Editing a nanobody against 6-carboxy-5,6,7,8-tetrahydropterin synthase

The starting design is a 125-residue nanobody that sets all three of its binding loops, the CDRs, against a mostly helical patch of bacterial 6-carboxy-5,6,7,8-tetrahydropterin synthase. Structures and outcomes alike are computed rather than measured, so every verdict on binding is a prediction from a modelled interface.

Target sequence: MWIISKEFRFDAAHKLPHHDGKCQRLHGHSFVGKVSIKSDSLKSEGSQVGMVLDYGIIKKYLEPMRDRYLDHHYLNESTGLENPTSEELARWIFNYLKQDGLEGLYSVEIQETCTSSCIYFGEDEA

Starting design: QVQLVETGGGLVQAGGSLRLSCAASGRTDSIYAIAWFRQAPGTEREFVALIYLMGKAEYADSVKGRFVISRDNDKNMAYLQMNSLKSEDTAIYYCGAQTRFLDGPLIEASDYDYWGQGTQVTVSS

The two are predicted to dock like this:
């Protein structure tokens, strides 16, 4: 079994309307996201032989999503999330990439700070 | 702020083929999914096929194996290749675009924000 990962970064603003503190107001973060792909086998032929998935393919899925919805955006509006916590963002990104057809998607991790992160594994994964 | 124009409809014999085109203009960089729906007189719009930004496609059971959806993101075009046409495929075909992400499946007409005017496909026996 293999797990491969690709990091991506975005700078975004959000509000957390149900928060008891300053996060109710508009504020920004430099987020680090990490997408992980799982496979029990490696590709047996073609240009990806010996790989789980080419990292360039993962990048092709990530860049449109990052540029259209995340980087330099107000997340409450661009994602449609009322309360875009790290947990909600991780789930949103996972669901987006899964629906867009990213093969083998295992988890999405979001870091808002250097010392804390949230990992979402999807629903219904057996 | 997205406009869609369907072309390629017409009259075709049963067993024949037809290719529909959907040209998008305006804020095309906001389009995530493109779909084809169809409507026969006296019915509601019926899902036919959809394609996501990176090329994953889904089909209604009634058209699987006969229809192929594709898109060209550089040209802002989507296509529906219809093969082995049957009389029950007769309908007005509509192109729809989704510009906000919705967790799927995207098989309901209400999942789509923008629509074209429609193009008639008539399959004669």

Numbering is sequential along each chain and follows no antibody scheme. In CDR1, the backbones of D29 and I31 hydrogen-bond to target R68, while Y32 lies against target Y96 and D100. CDR2 gathers around target D100. In CDR3, F101 covers target W92, N95, Y96 and Q99, and the nearby backbone bonds to that same glutamine. Each mutant is made from and compared with the baseline, the best design so far.

The first mutant is S30->R/M54->L/D103->Y. S30 grazes target R68 and Y69, M54 rests on target K60, Y61 and D100, and D103 meets target N95. Predicted affinity is about the same, and the baseline stays. R30 gains a backbone hydrogen bond to target Y69 and Y103 reaches target Q99, but L54 loses the backbone bond to target D100. Gains and losses may cancel.

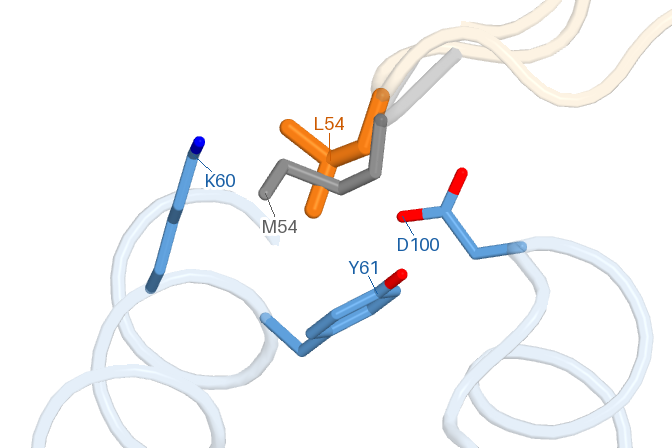
M54->L beside target K60, Y61 and D100, with the old side chain gray, the new one orange and target residues blue. In every panel, a dashed line is a polar contact in that particular model; the description keeps to bonds found in a majority of the models.

Next comes L53->P/M54->H/A109->P. L53 leans on target P64 and R68, both it and M54 bond to target D100 through their backbones, and A109 has no stable contact. The mutant comes out ahead in the prediction and becomes the baseline. P53 now sits against target D100, while H54 keeps methionine's contacts and adds hydrogen bonds to target D100 and the K60 backbone. Histidine's ring can both pack and bond, which plausibly suits this partly polar site, though its effect is not isolated.

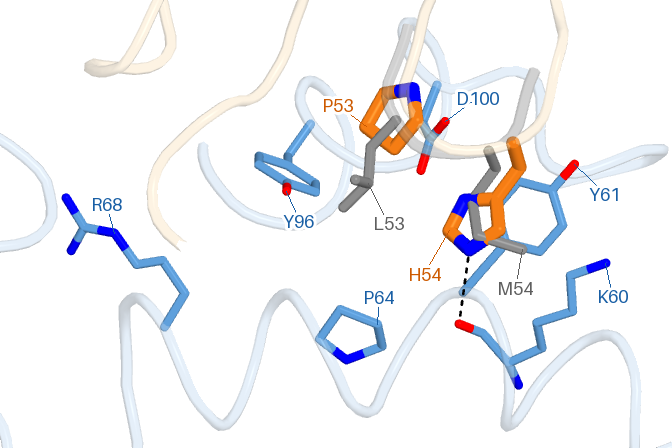
M54->H and L53->P with target K60, Y61, P64, R68, Y96 and D100.

F101->W/G104->V/I107->T changes CDR3. F101 lies on the target helix bearing W92 and Y96, the G104 backbone bonds to target Q99, and I107 makes no lasting contact. The modelled interface improves, and all three edits are carried forward. W101 packs against target W92, N95 and Y96, bonds to Q99, and reaches Y69 with a backbone bond. V104 keeps glycine's bond, although binder L102 loses its own. A larger ring with a hydrogen-bond donor may better match this mix of aromatics and amides.

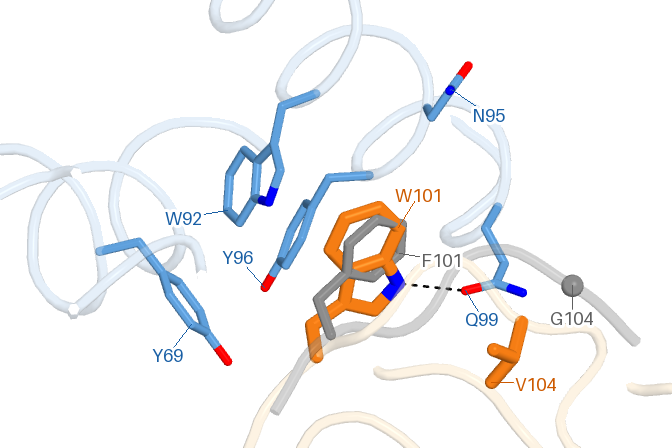
F101->W and G104->V with target Y69, W92, N95, Y96 and Q99.

P53->L/H54->A/W101->F replaces two residues touching target D100 and the ring bonded to target Q99. Predicted affinity is lower, so the baseline stands. L53 and F101 recover their starting contacts, while A54 keeps only packing against target Y61 and a backbone bond to D100. Losing the histidine and tryptophan hydrogen bonds is a likely cost.

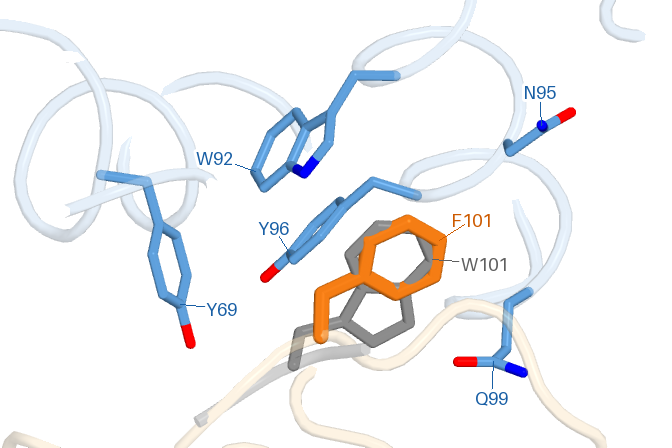
W101->F with target Y69, W92, N95, Y96 and Q99.

In Y32->D/D103->Y/P105->I, the outgoing Y32 packs against target Y96 and D100 and bonds to their backbones, D103 bonds to target N95, and P105 skims target Q99. The mutant is far less likely to bind, by the model, and has no reliable placement. D103->Y appeared earlier without evident harm, so suspicion falls on D32, which brings negative charge toward target D100, or on losing the proline.

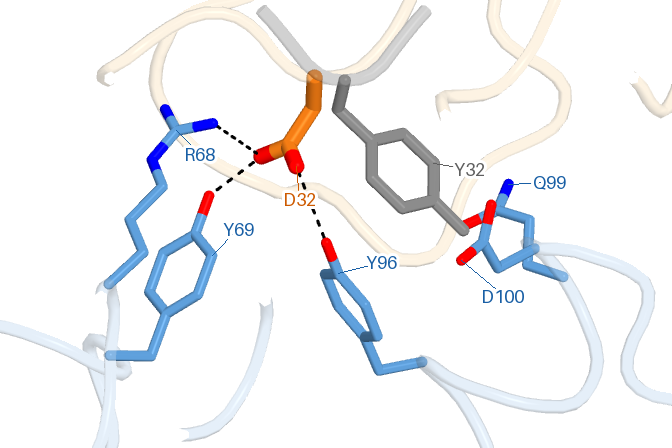
Y32->D with target R68, Y69, Y96, Q99 and D100.

Y52->R/H54->N/L102->T follows. Y52 rests on target Q99 and D100, H54 bridges target K60 and D100, and L102 brushes target Q99. It comes out far behind in the prediction. With no dependable pose, contacts cannot explain why, but two neighbours of target D100 have changed together.

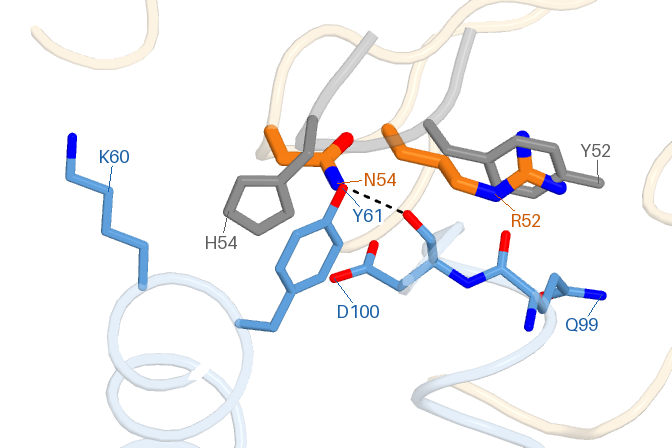
H54->N and Y52->R with target K60, Y61, Q99 and D100.

Y52->I/L102->F/V104->H edits three residues around target Q99, which Y52 packs against, L102 grazes and the V104 backbone bonds to. Predicted affinity is much lower, and the nanobody finds no clear position. Branched isoleucine may fit poorly on this polar surface, though either CDR3 edit could be responsible.

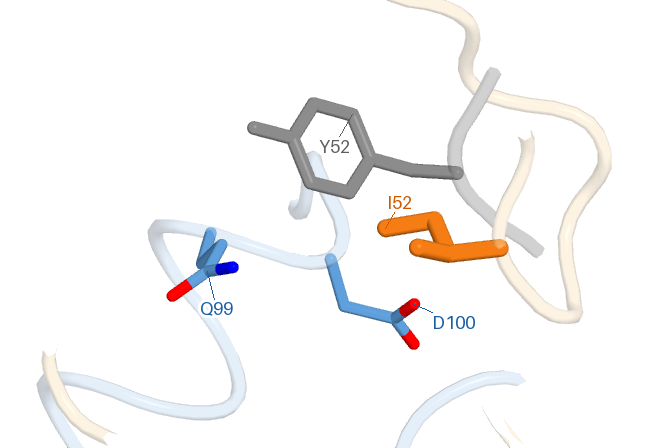
Y52->I with target Q99 and D100.

With D29->W/Y52->L/R100->Q, every loop changes. D29 now only skims target R68, Y52 covers target Q99 and D100, and binder R100 bonds to the backbone of target E77. The modelled interface deteriorates sharply, leaving the pose uncertain. Leucine offers no polar group and glutamine has less reach than arginine, either of which might matter.

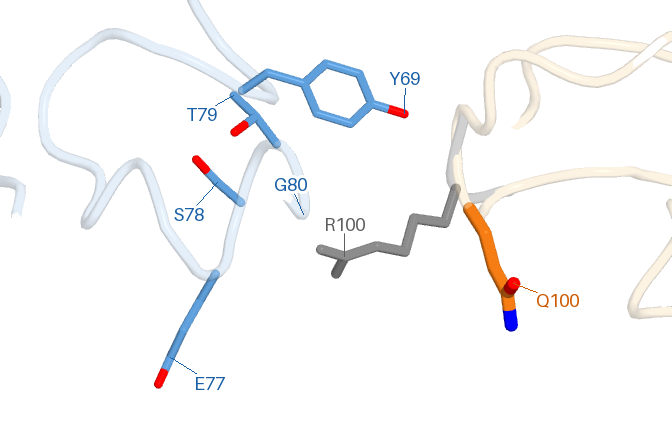
R100->Q, laid onto the baseline's pose, with target Y69, E77, S78, T79 and G80.

S30->T/Y52->N/L102->I replaces the same tyrosine and two residues that lightly touch target R68 and Q99, respectively. The prediction puts it far behind. T30 makes a backbone bond to target R68 and N52 bonds to the target D100 backbone, yet binder Y32 loses its bonds to the target backbone and P53 loses its packing. The new bonds seem to come at the expense of the surrounding fit.

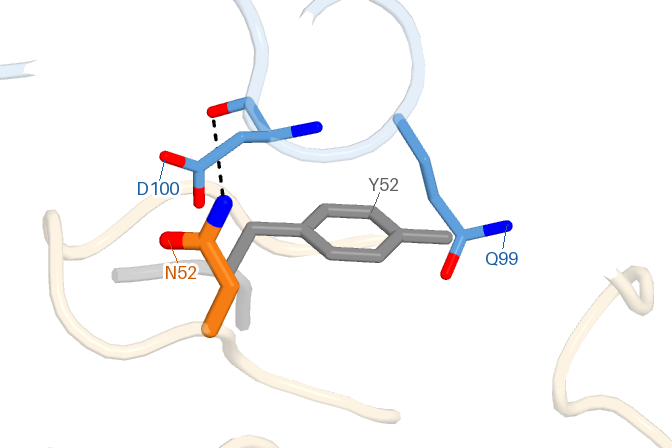
Y52->N with target Q99 and D100.

Y52->S/L102->R/D103->N again replaces the ring on target Q99 and D100, along with a leucine grazing target Q99 and an aspartate bonded to target N95. Predicted affinity is higher, and this becomes the baseline. S52 bonds to both the backbone and side chain of target D100, and binder K56 settles against target D100 and G101. R102 remains peripheral, and N103 packs against target N95 without the bond. Serine's short hydroxyl side chain probably fits where asparagine's longer amide does not, although the other edits may contribute.

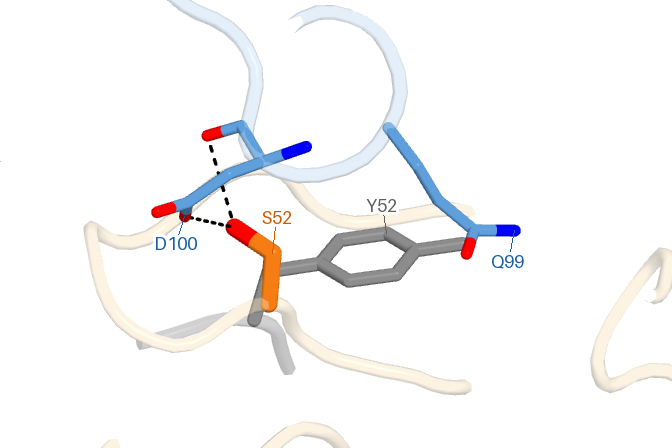
Y52->S with target Q99 and D100.

D29->P/Y32->R/W101->H alters a light contact with target R68 and both rings lying on target Y96. By the model, this mutant is much less likely to bind. No trustworthy pose emerges, perhaps because the aromatic packing is too depleted.

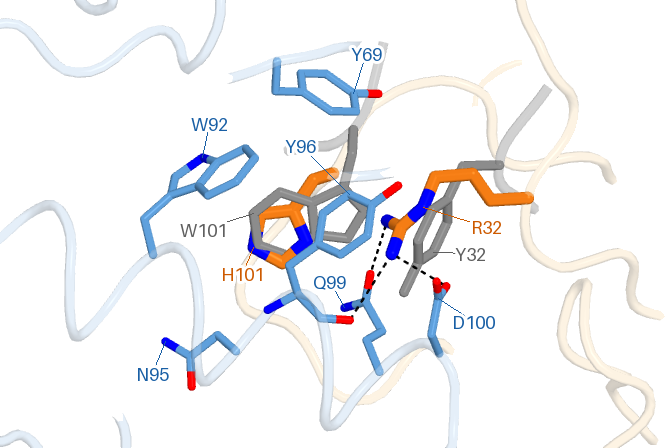
W101->H and Y32->R with target Y69, W92, N95, Y96, Q99 and D100.

In K56->H/R100->K/L106->H, the old residues touch target D100 and G101, the E77 backbone, and Q99, respectively. The modelled interface deteriorates. K100 preserves the bond to target E77 and H106 bonds to target Q99, but H56 touches only target G101, and binder Y32 slips off target Q99. Removing a positive charge beside target D100 may be part of the cost.

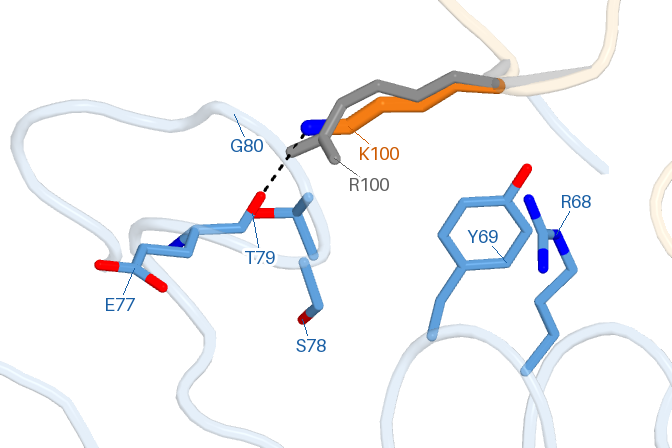
R100->K with target R68, Y69, E77, S78, T79 and G80.

D29->R/Y32->V/W101->Y returns to the aspartate near target R68 and the two rings on target Y96. Predicted affinity is far lower, with no settled pose. Valine cannot reproduce tyrosine's side-chain bonds, and Y101 offers less surface than tryptophan, so both are plausible causes.

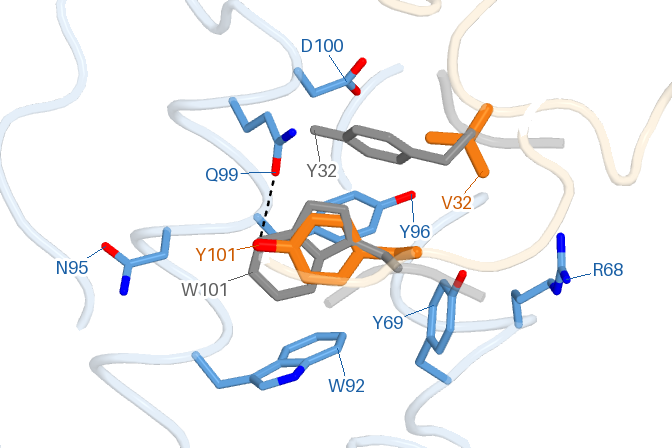
W101->Y and Y32->V with target R68, Y69, W92, N95, Y96, Q99 and D100.

The next mutant is S30->Q/H54->N/L106->S. S30 brushes target R68, H54 engages target K60, Y61 and D100, and L106 rests on target Q99. It falls far behind in the prediction and cannot be placed reliably. Both mutants carrying N54 fare badly, suggesting that an amide cannot replace the ring, though neither tests it alone.

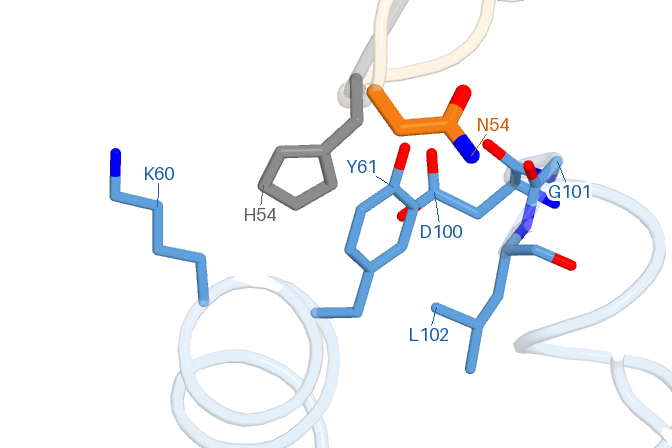
H54->N, laid onto the baseline's pose, with target K60, Y61, D100, G101 and L102.

S30->Y/Y32->Q/S52->Y changes the serine near target R68 and two residues bonded to the target D100 backbone. The model finds binding much less likely and gives no firm pose. Since earlier baselines accommodate Y52, losing Y32 or adding bulk at position 30 is the likelier cause.

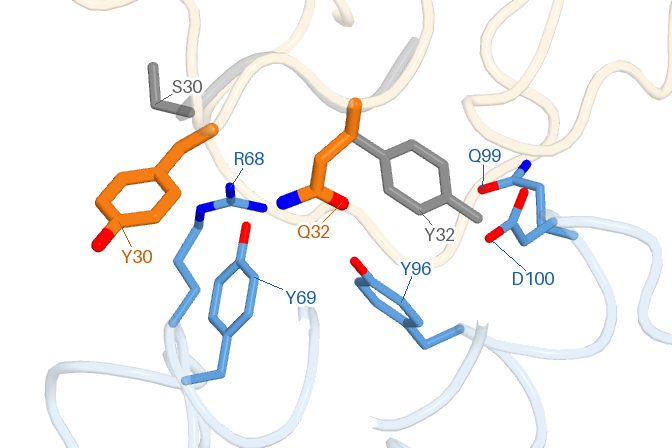
Y32->Q and S30->Y, laid onto the baseline's pose, with target R68, Y69, Y96, Q99 and D100.

S52->R/K56->R/N103->D replaces two residues against target D100 and one against target N95. The modelled interface deteriorates greatly. Both arginines bond to the target backbone at Q99, R56 also at K98, and D103 bonds to target N95 and Q99. Neither arginine engages target D100, and binder P53 loses contact with it. Complementary charge apparently helps little when the side chains are too large.

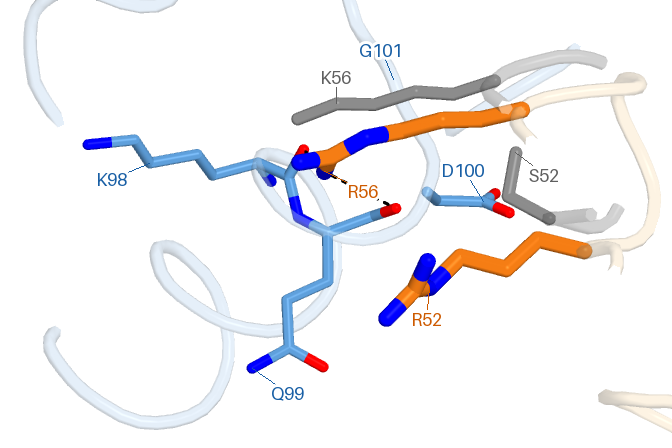
K56->R and S52->R with target K98, Q99, D100 and G101.

S52->K/K56->Q/R100->H edits that same pair at target D100 and the arginine bonded to target E77. Predicted affinity is much lower. K52 shifts to target Q99, Q56 scarcely reaches the target, and H100 lies against target Y69 without the bond to E77. A loosened hold on target D100 and E77 is the probable reason.

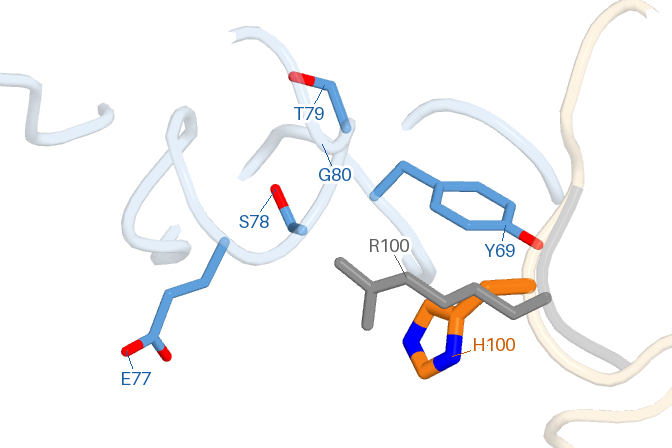
R100->H with target Y69, E77, S78, T79 and G80.

The best design overall carries Y52->S/L53->P/M54->H/F101->W/L102->R/D103->N/G104->V/I107->T/A109->P. It comes out far ahead of the start in the prediction, and its interface is modelled with confidence.

Final design: QVQLVETGGGLVQAGGSLRLSCAASGRTDSIYAIAWFRQAPGTEREFVALISPHGKAEYADSVKGRFVISRDNDKNMAYLQMNSLKSEDTAIYYCGAQTRWRNVPLTEPSDYDYWGQGTQVTVSS

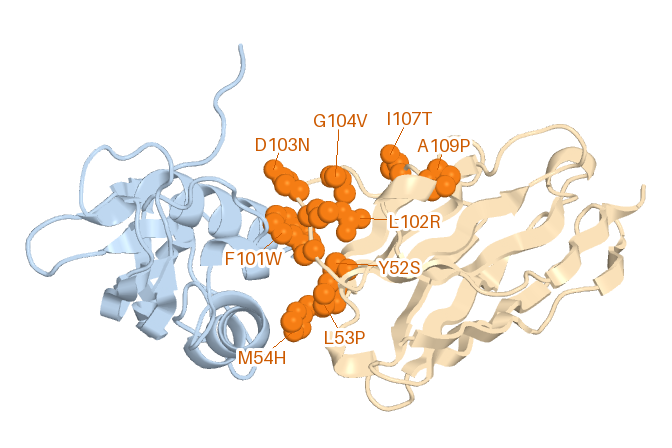
The final complex, with the target pale blue, the binder pale orange and side chains that differ from the start as orange spheres.

The predictions favor a binder that closely surrounds target D100, with a small hydroxyl at position 52, proline at 53, a histidine that packs and bonds at 54, and lysine at 56. They also favor hydrogen-bonding aromatics, Y32 and W101, against target Y96 and its neighbours. Binder R100 reaches the target E77 backbone, while N103, the V104 backbone and L106 line target N95 and Q99. Binder positions 102, 107 and 109 make little or no contact, so their edits may simply be passengers.

The predictions disfavor long cationic, aliphatic or amide side chains at 52, alanine or asparagine at 54, and the replacements tried for Y32, K56 and W101. Because the edits come in groups, these preferences remain inferences. Broadly, they favor adding hydrogen bonds only where the fit around target Y96, Q99 and D100 is preserved.